# Substitutions in an antibody Fv against a YCII-related domain

The target was a YCII-related domain-containing protein from Oxalobacteraceae.

Target sequence: MEQIDQRYLVQQNKISDGETKPPVFAKVMRSKEGVFEGVSFIKSKEKATVMTIDEAKQAIKWATSKKPNAHEYITKVICVGQ

Starting Fv (heavy chain H: and light chain L:, each numbered sequentially): VH: QVQLVQSGAEVKKPGASVKVSCKAFGYTSTGYLMHWVRQAPGQGLEWVGWIYPGKGKKNYAQKFQGRVTMTRDTSISTAYMELSRLRSDDTAVYYCARADIIFGQMVIWGQGTMVTVSS VL: DIQMTQSPSSVSASVGDRVTIACRASESDINNANWYQQRPGKAPQLLIYATQILQSGVPSRFSGSGSGTDFTLTINSLQPEDFATYYCQQDDINSNTFGGGTKLEIK

A model of the two together, with the target as the first chain:
């Protein structure tokens, strides 16, 4: 049984002709009961949600399915130190 | 089942252009990045660029800027890579490869298209 | 563009051996290495993504690790089917690059 490690941020970069826009990072939004409610994207890497790979996949799936402009962004995971 | 099927082998003279196609089956292509990667005989893998079929946005490796054009036709789920002003060191197998929803990893690869540039 | 320096360029090993392959990035802001296996005459196949996550169907004898600029692929207890060429890849959106490859040959 593999150990699940919270080592990832979810990053987005807006797709732009000839230029890379600065990245934004996912912050998971939860209810008072801790239930996942969605993802907002923020400029602060330090305040972004650090998550496991499975949580990152969930956040990415939500962001790509719920945003009308999902095709304007590249989404990736970023492995951040242990 | 998801697969990528590429156009057939090409033989070109120096100075010509080649356009390789990559048709996607078994998924909706507009949501996934398509990478192009080449491999000269006996050599390593070299990234050429990516195209995002939904918007037609693209990014090319600096080595290929000005010589490569990546396009797509979303109505037939097909991506294209065109390389112009060919020279003998462009002889290689050209692969298309689809990223997963997570950018960067290349999960599904086409079978490759051999492009031979000789006088 | 970010360069990936892969070493060794080739290694000769026996079935049952442990092999470690290294990649070093020219810049410290890459956050992932992905690893591919390529058998002669075939397209590459993804082994490891996000530095340490095994792709579905990849045997547990393969492992990845690293951070910053230094990344490794380890193969424990080599099997006959593991003799192939291995590539690392960094996945920055503006500078996807592969390492030069490591050919793993039977001793």
């Amino acid at each position: 049984m593999e150990q699940i490690d919270q080592r990832y941020l979810v990053q987005q970069n807006k797709i732009s002709d000839g230029e890379t826009k600065p990245p934004v990072f996912a912050k998971v939004m939860r209810s008072k009961e801790g239930v996942f409610e969605g993802v907002s994207f923020i400029k602060s890497k330090e305040k972004a949600t650090v998550m496991t790979i499975d949580e990152a996949k969930q956040a990415i799936k939500w962001a790509t399915s719920k945003k009308p402009n999902a095709h304007e962004y590249i989404t990736k995971v970023i492995c951040v130190g242990q | 089942q998801v697969q990528l099927v590429q156009s057939g082998a090409e033989v070109k003279k120096p100075g010509a252009s080649v356009k390789v196609s990559c048709k996607a089956f078994g998924y909706t292509s507009t949501g996934y990045l398509m990478h192009w990667v080449r491999q000269a005989p006996g050599q390593g893998l070299e990234w050429v660029g990516w195209i995002y079929p939904g918007k037609g946005k693209k990014n090319y490796a600096q080595k290929f800027q000005g010589r490569v054009t990546m396009t797509r036709d979303t109505s037939i789920s097909t991506a294209y890579m065109e390389l112009s002003r060919l020279r003998s060191d462009d002889t290689a197998v050209y692969y298309c490869a689809r990223a997963d929803i997570i950018f960067g990893q290349m999960v599904i690869w086409g079978q490759g298209t051999m492009v031979t540039v000789s006088s | 563009d970010i360069q990936m320096t892969q070493s060794p360029s080739s290694v000769s090993a026996s079935v049952g051996d442990r092999v470690t392959i290294a990649c070093r990035a020219s810049e410290s802001d890459i956050n992932n290495a992905n690893w591919y296996q390529q058998r002669p005459g075939k397209a590459p196949q993804l082994l490891i993504y996000a530095t340490q996550i095994l792709q579905s169907g990849v045997p547990s004898r393969f492992s990845g690790s690293g951070s910053g600029t230094d990344f490794t692929l380890t193969i424990n207890s080599l099997q006959p089917e593991d003799f192939a060429t291995y590539y690392c890849q960094q996945d920055d959106i503006n500078s996807n690059t592969f390492g030069g490859g490591t050919k793993l040959e039977i001793k």

All structures were computed, and every statement about binding is a prediction from a modeled interface, not a measurement.

## Light-chain contacts with the target's strands

The first variant was L:p.Tyr49Ala/p.Ala50Met/p.Gln52Lys. L:Tyr49 had contacted target Ile53 and hydrogen-bonded to target Lys57, L:Ala50 had lain against target Tyr8, and L:Gln52 had grazed target Asp5 and Tyr8. The result was predicted to be a far looser binder than the parent, meaning the best design so far. No reliable pose emerged, although loss of the tyrosine or crowding by methionine may have contributed.

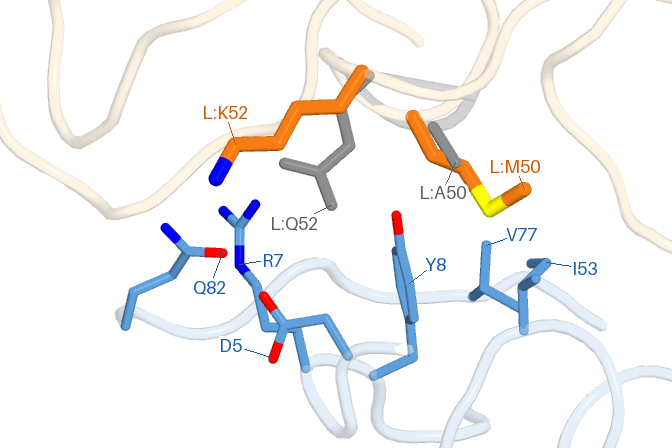
L:p.Gln52Lys/p.Ala50Met overlaid on the parent's pose near target Tyr8 and Ile53, with old side chains gray, new ones orange and target residues blue. Dashes in these pictures mark polar contacts in a single prediction; some don't hold up in repeat predictions, and the text doesn't count them.

L:p.Asp91Phe replaced an aspartate that formed a salt bridge with target Lys76. The modeled interaction suffered. Phenylalanine met target Ile74 in a shifted pose and kept the backbone hydrogen bond to target Lys76, but this packing apparently could not compensate for the lost charge pair.

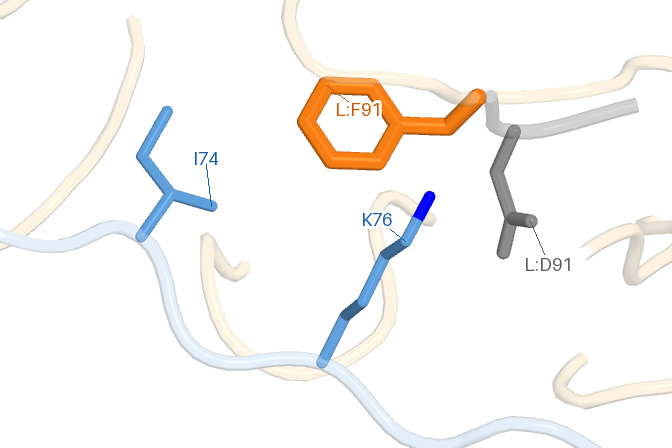
L:p.Asp91Phe beside target Ile74 and Lys76.

## CDR-H2 and the surrounding loops

H:p.Gly31Thr/p.Lys57Ile was combined with L:p.Asn31Tyr. H:Gly31 had brushed target His71, H:Lys57 had touched target Ile15 and paired with target Asp17, and L:Asn31 had contacted target Ile78. Predicted affinity stayed about level, and the parent was kept. In a shifted pose, isoleucine lay along target Ile15 to Asp17 and tyrosine reached target Gln11, perhaps offsetting the lost salt bridge.

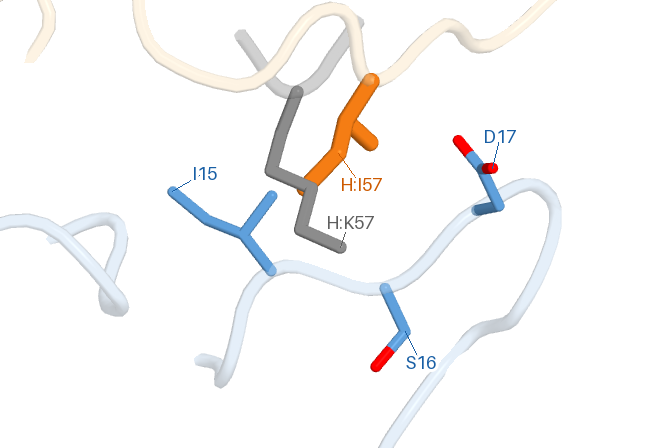
H:p.Lys57Ile beside target Ile15, Ser16 and Asp17.

H:p.Lys55Ser accompanied L:p.Ile93Leu/p.Asn94Arg. H:Lys55 had formed a salt bridge with target Glu72, L:Ile93 had rested on target Asn13 and Ile74, and L:Asn94 had hydrogen-bonded to target Thr20. In the model, this variant seemed to bind about as strongly as the parent. Leucine preserved the isoleucine's contacts and arginine leaned on target Thr20, while the salt bridge was lost, suggesting that it was dispensable or compensated.

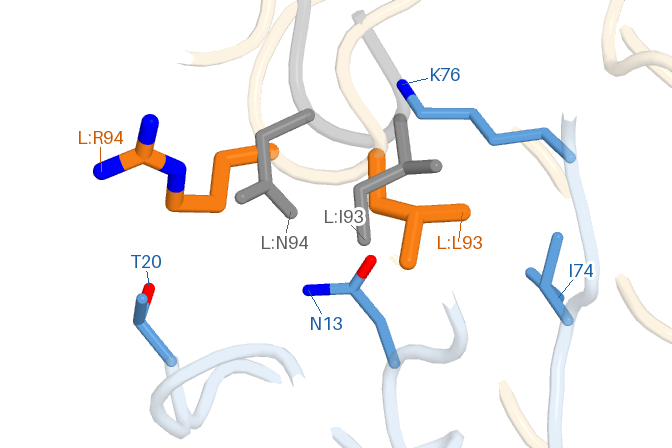
L:p.Ile93Leu/p.Asn94Arg near target Asn13, Thr20 and Ile74.

H:p.Lys55Thr/p.Ile101Ser with L:p.Ile53Tyr altered the same lysine and two isoleucines. H:Ile101 had contacted target Ile60 and Thr64, and L:Ile53 had contacted target Tyr8 and Ile53. These substitutions were expected to make the binder inferior to the parent, and no dependable pose was obtained. Since the lysine's removal had just been tolerated, the isoleucine substitutions were the likelier causes.

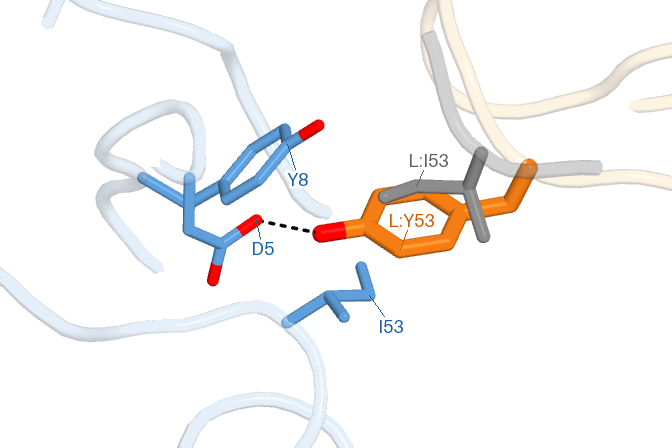
L:p.Ile53Tyr near target Asp5, Tyr8 and Ile53.

## CDR-H3 and the target's strand backbone

H:p.Ile101Arg/p.Ile102Ala was joined by L:p.Asn94Arg. Both isoleucines had touched target Ile60, H:Ile102 had also reached target Val77, and L:Asn94 had bonded to target Thr20. The predicted interaction was essentially unaffected. The pose shifted, H:Arg101 made only glancing contacts, and the backbones of H:Ala102 and H:Lys58 bonded to target Lys76 and Asp17, respectively. These bonds may have balanced the lost hydrophobic packing.

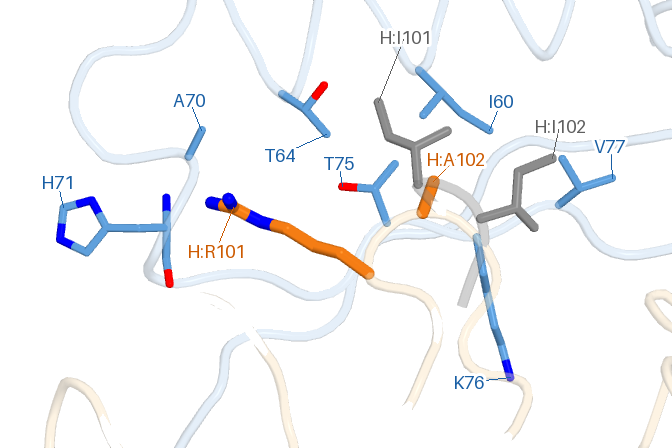
H:p.Ile101Arg/p.Ile102Ala near target Ile60, Thr64, Lys76 and Val77.

L:p.Asn32Tyr replaced an asparagine that hydrogen-bonded to the backbone of target Val77. Computed affinity fell sharply. The variant could not be placed with confidence, but a bulky ring probably could not fit where the short amide had met the strand.

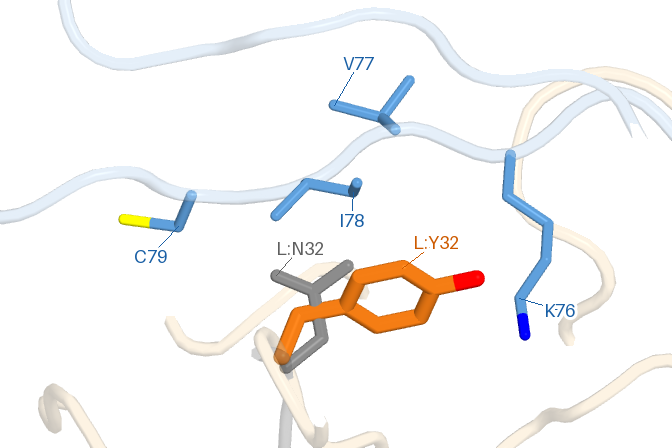
L:p.Asn32Tyr beside target Lys76 to Cys79.

H:p.Ile101Leu moved the branch point of the side chain lying against target Ile60 and Thr64. The variant appeared, by prediction, to bind about as strongly as the parent. Leucine only skimmed those residues while H:Trp50 gained contact with target Ile15, so close packing here seemed nonessential in this pose.

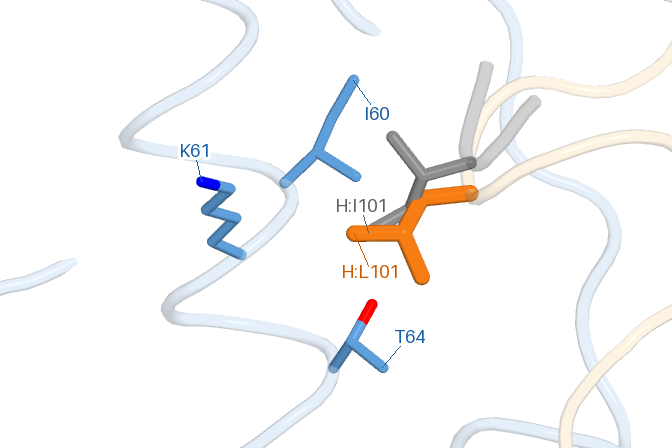
H:p.Ile101Leu near target Ile60, Lys61 and Thr64.

H:p.Gly54Tyr/p.Phe103Tyr/p.Val107Asp was also built on the starting Fv. H:Gly54 and H:Val107 had lacked stable target contacts, whereas H:Phe103 had touched target Ile74 and Lys76 and paired with the backbone of target Thr75. The substitutions were predicted to make the binder far superior, and all three were carried forward.

In the shifted pose, H:Tyr54 met target His71, and H:Tyr103 lay against target Ile60 and Val77 while keeping its backbone bond. H:Trp50 moved from target Ile74 to Ile15, and the H:Lys58 backbone bonded to target Asp17. The new aromatic packing plausibly helped, but no substitution was isolated, and H:Asp107, still without a stable contact, could have acted indirectly.

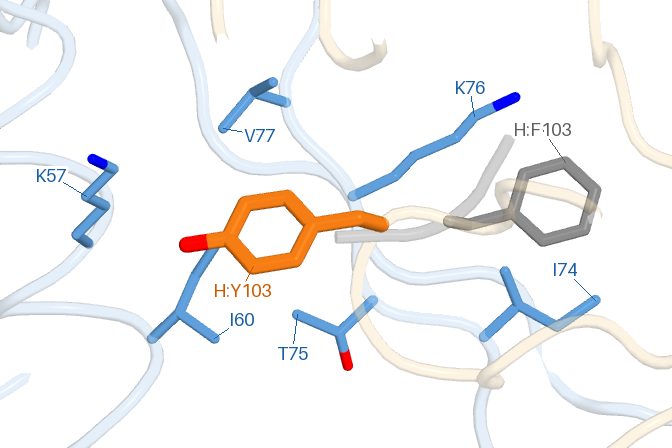
H:p.Phe103Tyr among target Ile60, Ile74, Thr75 and Val77.

## CDR-L1 and CDR-L3

L:p.Ile30Asn replaced a side chain that rested on target Ile78 in the new parent. The product was predicted to be about as tight a binder and was not retained. Asparagine kept that contact and added a backbone hydrogen bond to target Lys76, but H:Tyr54 left target His71, so gains and losses may have cancelled.

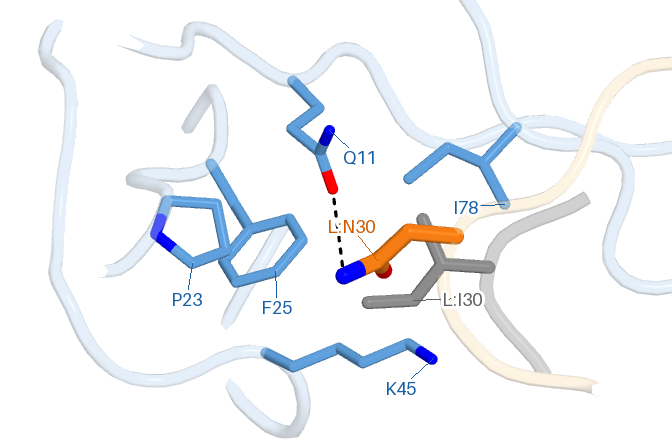
L:p.Ile30Asn near target Gln11, Lys45 and Ile78.

Next came L:p.Asn31Asp/p.Asp92Leu/p.Ile93Leu. L:Asn31 had paired with the backbone of target Cys79, L:Asp92 had grazed target Lys76, and L:Ile93 had contacted target Asn13 and Ile74. The modeled interaction was largely unchanged. L:Asp31 lay against target Ile78, and both leucines reproduced their predecessors' contacts, which probably explained the tolerance.

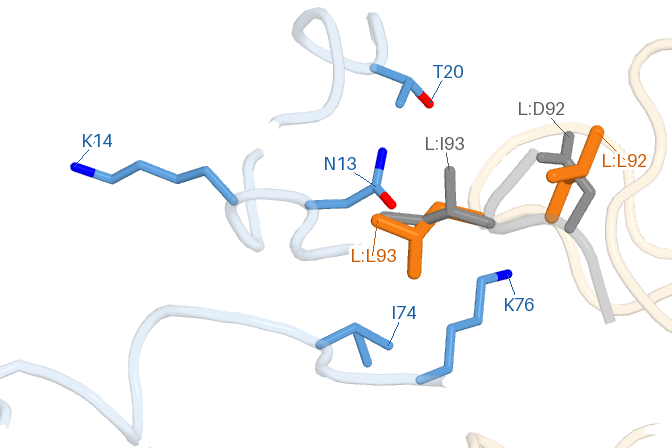
L:p.Asp92Leu/p.Ile93Leu near target Asn13, Ile74 and Lys76.

L:p.Asn94Trp exchanged the asparagine that touched and hydrogen-bonded to target Thr20. Predicted affinity rose, and this variant became the parent. Tryptophan lay against target Gly18 and Glu19, and H:Asn59 gained a hydrogen bond to the backbone of target Gly18. A broad, flat ring likely suited the backbone exposed at this glycine, whereas the earlier combinations containing arginine here had brought no gain.

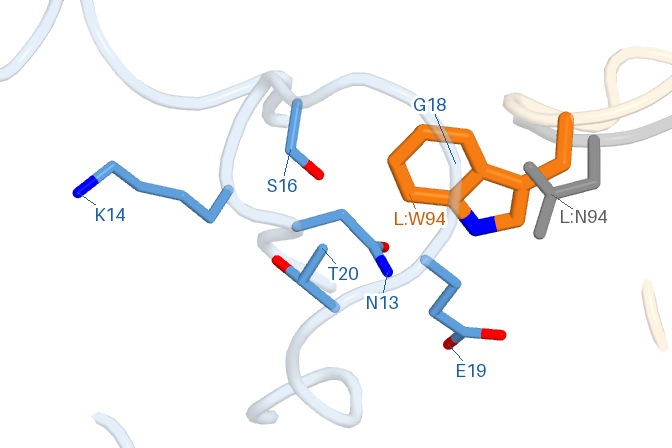
L:p.Asn94Trp beside target Gly18, Glu19 and Thr20.

H:p.Lys55Ser/p.Ile102Ala was combined with L:p.Trp94Asn. H:Lys55 had only brushed target Glu72, H:Ile102 had contacted target Thr64, and L:Trp94 had covered target Gly18 and Glu19. The computed interaction suffered. Serine had no stable partner, and alanine and asparagine made only faint contacts. Removal of the tryptophan could have sufficed to explain the decline.

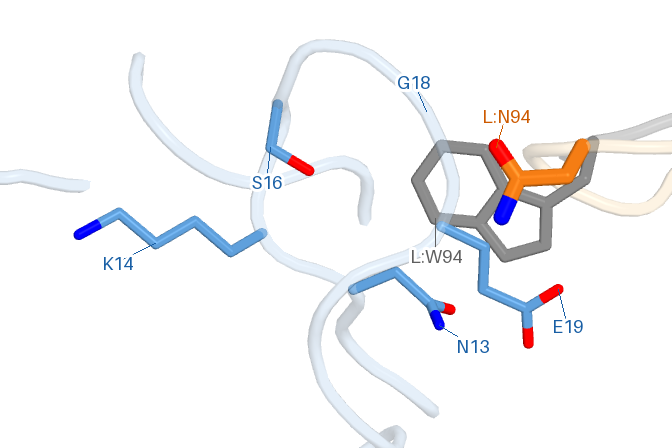
L:p.Trp94Asn near target Ser16, Gly18 and Glu19.

H:p.Gly31Leu with L:p.Gln52Asn/p.Trp94Asn changed the same tryptophan alongside H:Gly31, which lacked a stable contact, and L:Gln52, which touched target Tyr8 and Ile53. The variant seemed in the model to bind less strongly than the parent. Leucine found no partner, L:Asn52 kept a hydrogen bond to target Tyr8 but lost the packing, and L:Asn94 returned to target Thr20. The H:Asn59 bond to target Gly18 disappeared, again pointing to the tryptophan's removal.

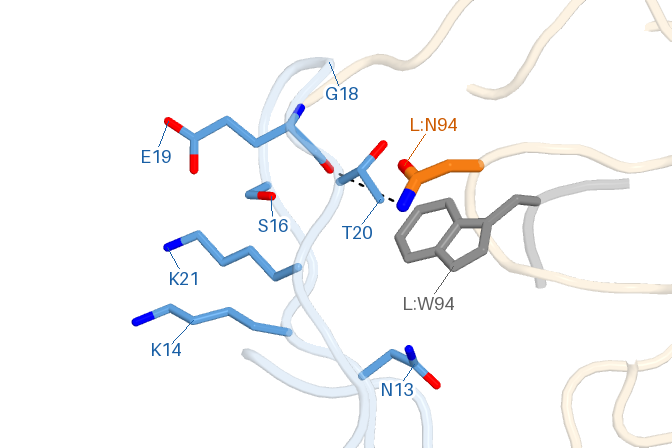
L:p.Trp94Asn beside target Gly18 to Lys21.

L:p.Ile30Asp/p.Ile93Leu/p.Trp94Asn replaced the tryptophan together with L:Ile30, which grazed target Ile78 and Cys79, and L:Ile93, which lay on target Asn13 and Ile74. The binder was predicted to be inferior to the parent. L:Asp30 formed a salt bridge with target Lys45 and leucine preserved the packing, but L:Asn94 reverted to target Thr20 and the H:Asn59 bond was lost. The new charge pair apparently did not make up for the ring.

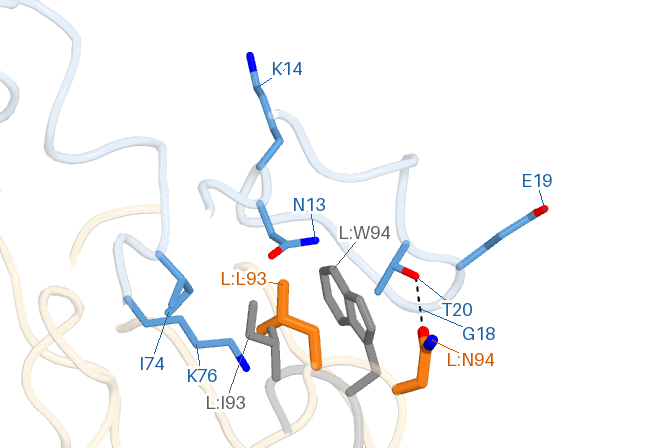
L:p.Ile93Leu/p.Trp94Asn near target Asn13, Gly18, Thr20 and Ile74.

## The surface around target Ile15 and Ile74

H:p.Trp50Phe/p.Tyr52Leu was evaluated with L:p.Asp92Glu. Both aromatic residues had contacted target Ile15, H:Tyr52 had also bonded to the backbone of target His71, and L:Asp92 had skimmed target Lys76. The result was a far looser predicted binder. The pose shifted, H:Phe50 had no stable contact and H:Leu52 scarcely reached target Ile15, while glutamate behaved like aspartate. The smaller heavy-chain residues were therefore the probable cause.

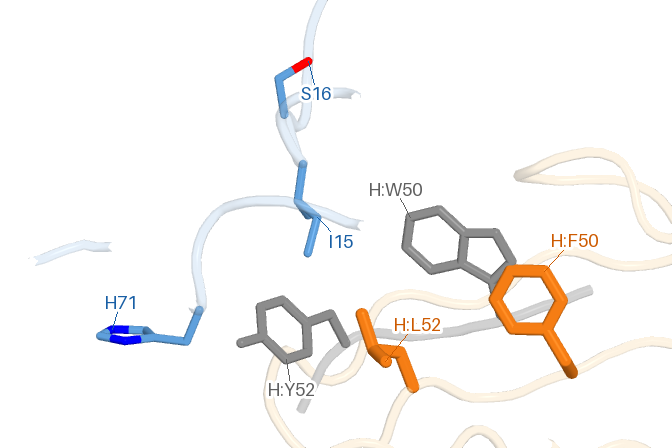
H:p.Trp50Phe/p.Tyr52Leu near target Ile15, Ser16 and His71.

H:p.Ile101Met accompanied L:p.Asp29Phe/p.Ile93Tyr. In this parent, H:Ile101 had contacted target Ile15, His71 and Ile74 and paired with the backbone of target Thr75. L:Asp29 had grazed target Lys45 and Ile78, and L:Ile93 had touched target Asn13 and Ile74. The modeled interaction suffered greatly. Methionine lost target His71 and the backbone bond, tyrosine left target Ile74 for Thr20, Lys21 and Pro23, and phenylalanine made little contact. Compact, branched side chains may have fitted this surface better, although the effects were not separated.

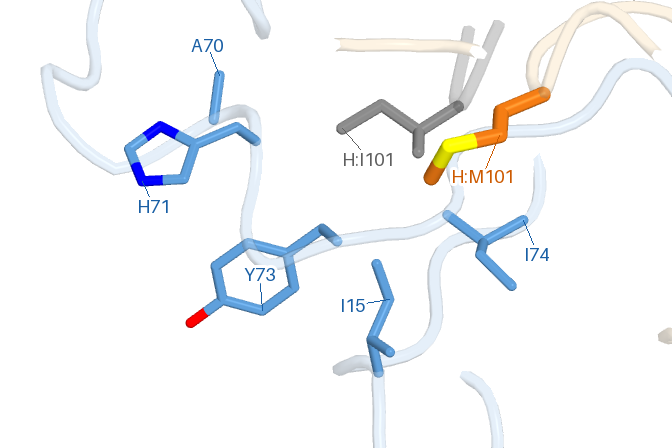
H:p.Ile101Met among target Ile15, His71 and Ile74.

## The complete interface

The best design carried H:p.Gly54Tyr/p.Phe103Tyr/p.Val107Asp and L:p.Asn94Trp, and was predicted to bind far better than the starting Fv, with a confidently modeled interface.

Final sequence: VH: QVQLVQSGAEVKKPGASVKVSCKAFGYTSTGYLMHWVRQAPGQGLEWVGWIYPYKGKKNYAQKFQGRVTMTRDTSISTAYMELSRLRSDDTAVYYCARADIIYGQMDIWGQGTMVTVSS VL: DIQMTQSPSSVSASVGDRVTIACRASESDINNANWYQQRPGKAPQLLIYATQILQSGVPSRFSGSGSGTDFTLTINSLQPEDFATYYCQQDDIWSNTFGGGTKLEIK

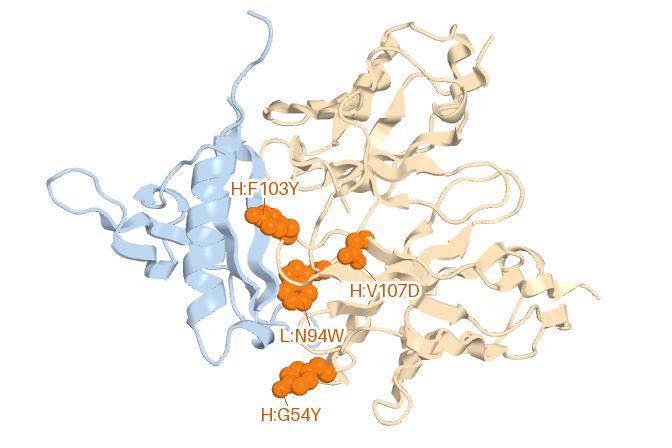
The final complex, with the target pale blue, the binder pale orange and side chains that differ from the start as orange spheres.

The predictions favored aromatic coverage of the target's Ile15 to Glu19 loop and His71, supplied by H:Trp50, H:Tyr52, H:Tyr54 and L:Trp94, together with H:Tyr103 against target Ile60. Only the gain from L:Trp94 was isolated. They also favored hydrogen bonds along the target strand from Thr75 to Cys79, made by the backbones of H:Ile101, H:Tyr103 and L:Asn31 and by the small amide of L:Asn32. Aspartate was preferred to phenylalanine at L:91, beside target Lys76, and branched aliphatic residues at H:101 and L:93 suited target Ile74 in the final pose.

The predictions argued against large rings at L:32 and L:91 and, from combined substitutions only, against shrinking H:50 and H:52, remodeling L:49 to L:52, or pairing methionine at H:101 with aromatics at L:29 and L:93. Peripheral salt bridges at H:55, H:57 and L:30 appeared to matter less than close packing and backbone hydrogen bonding.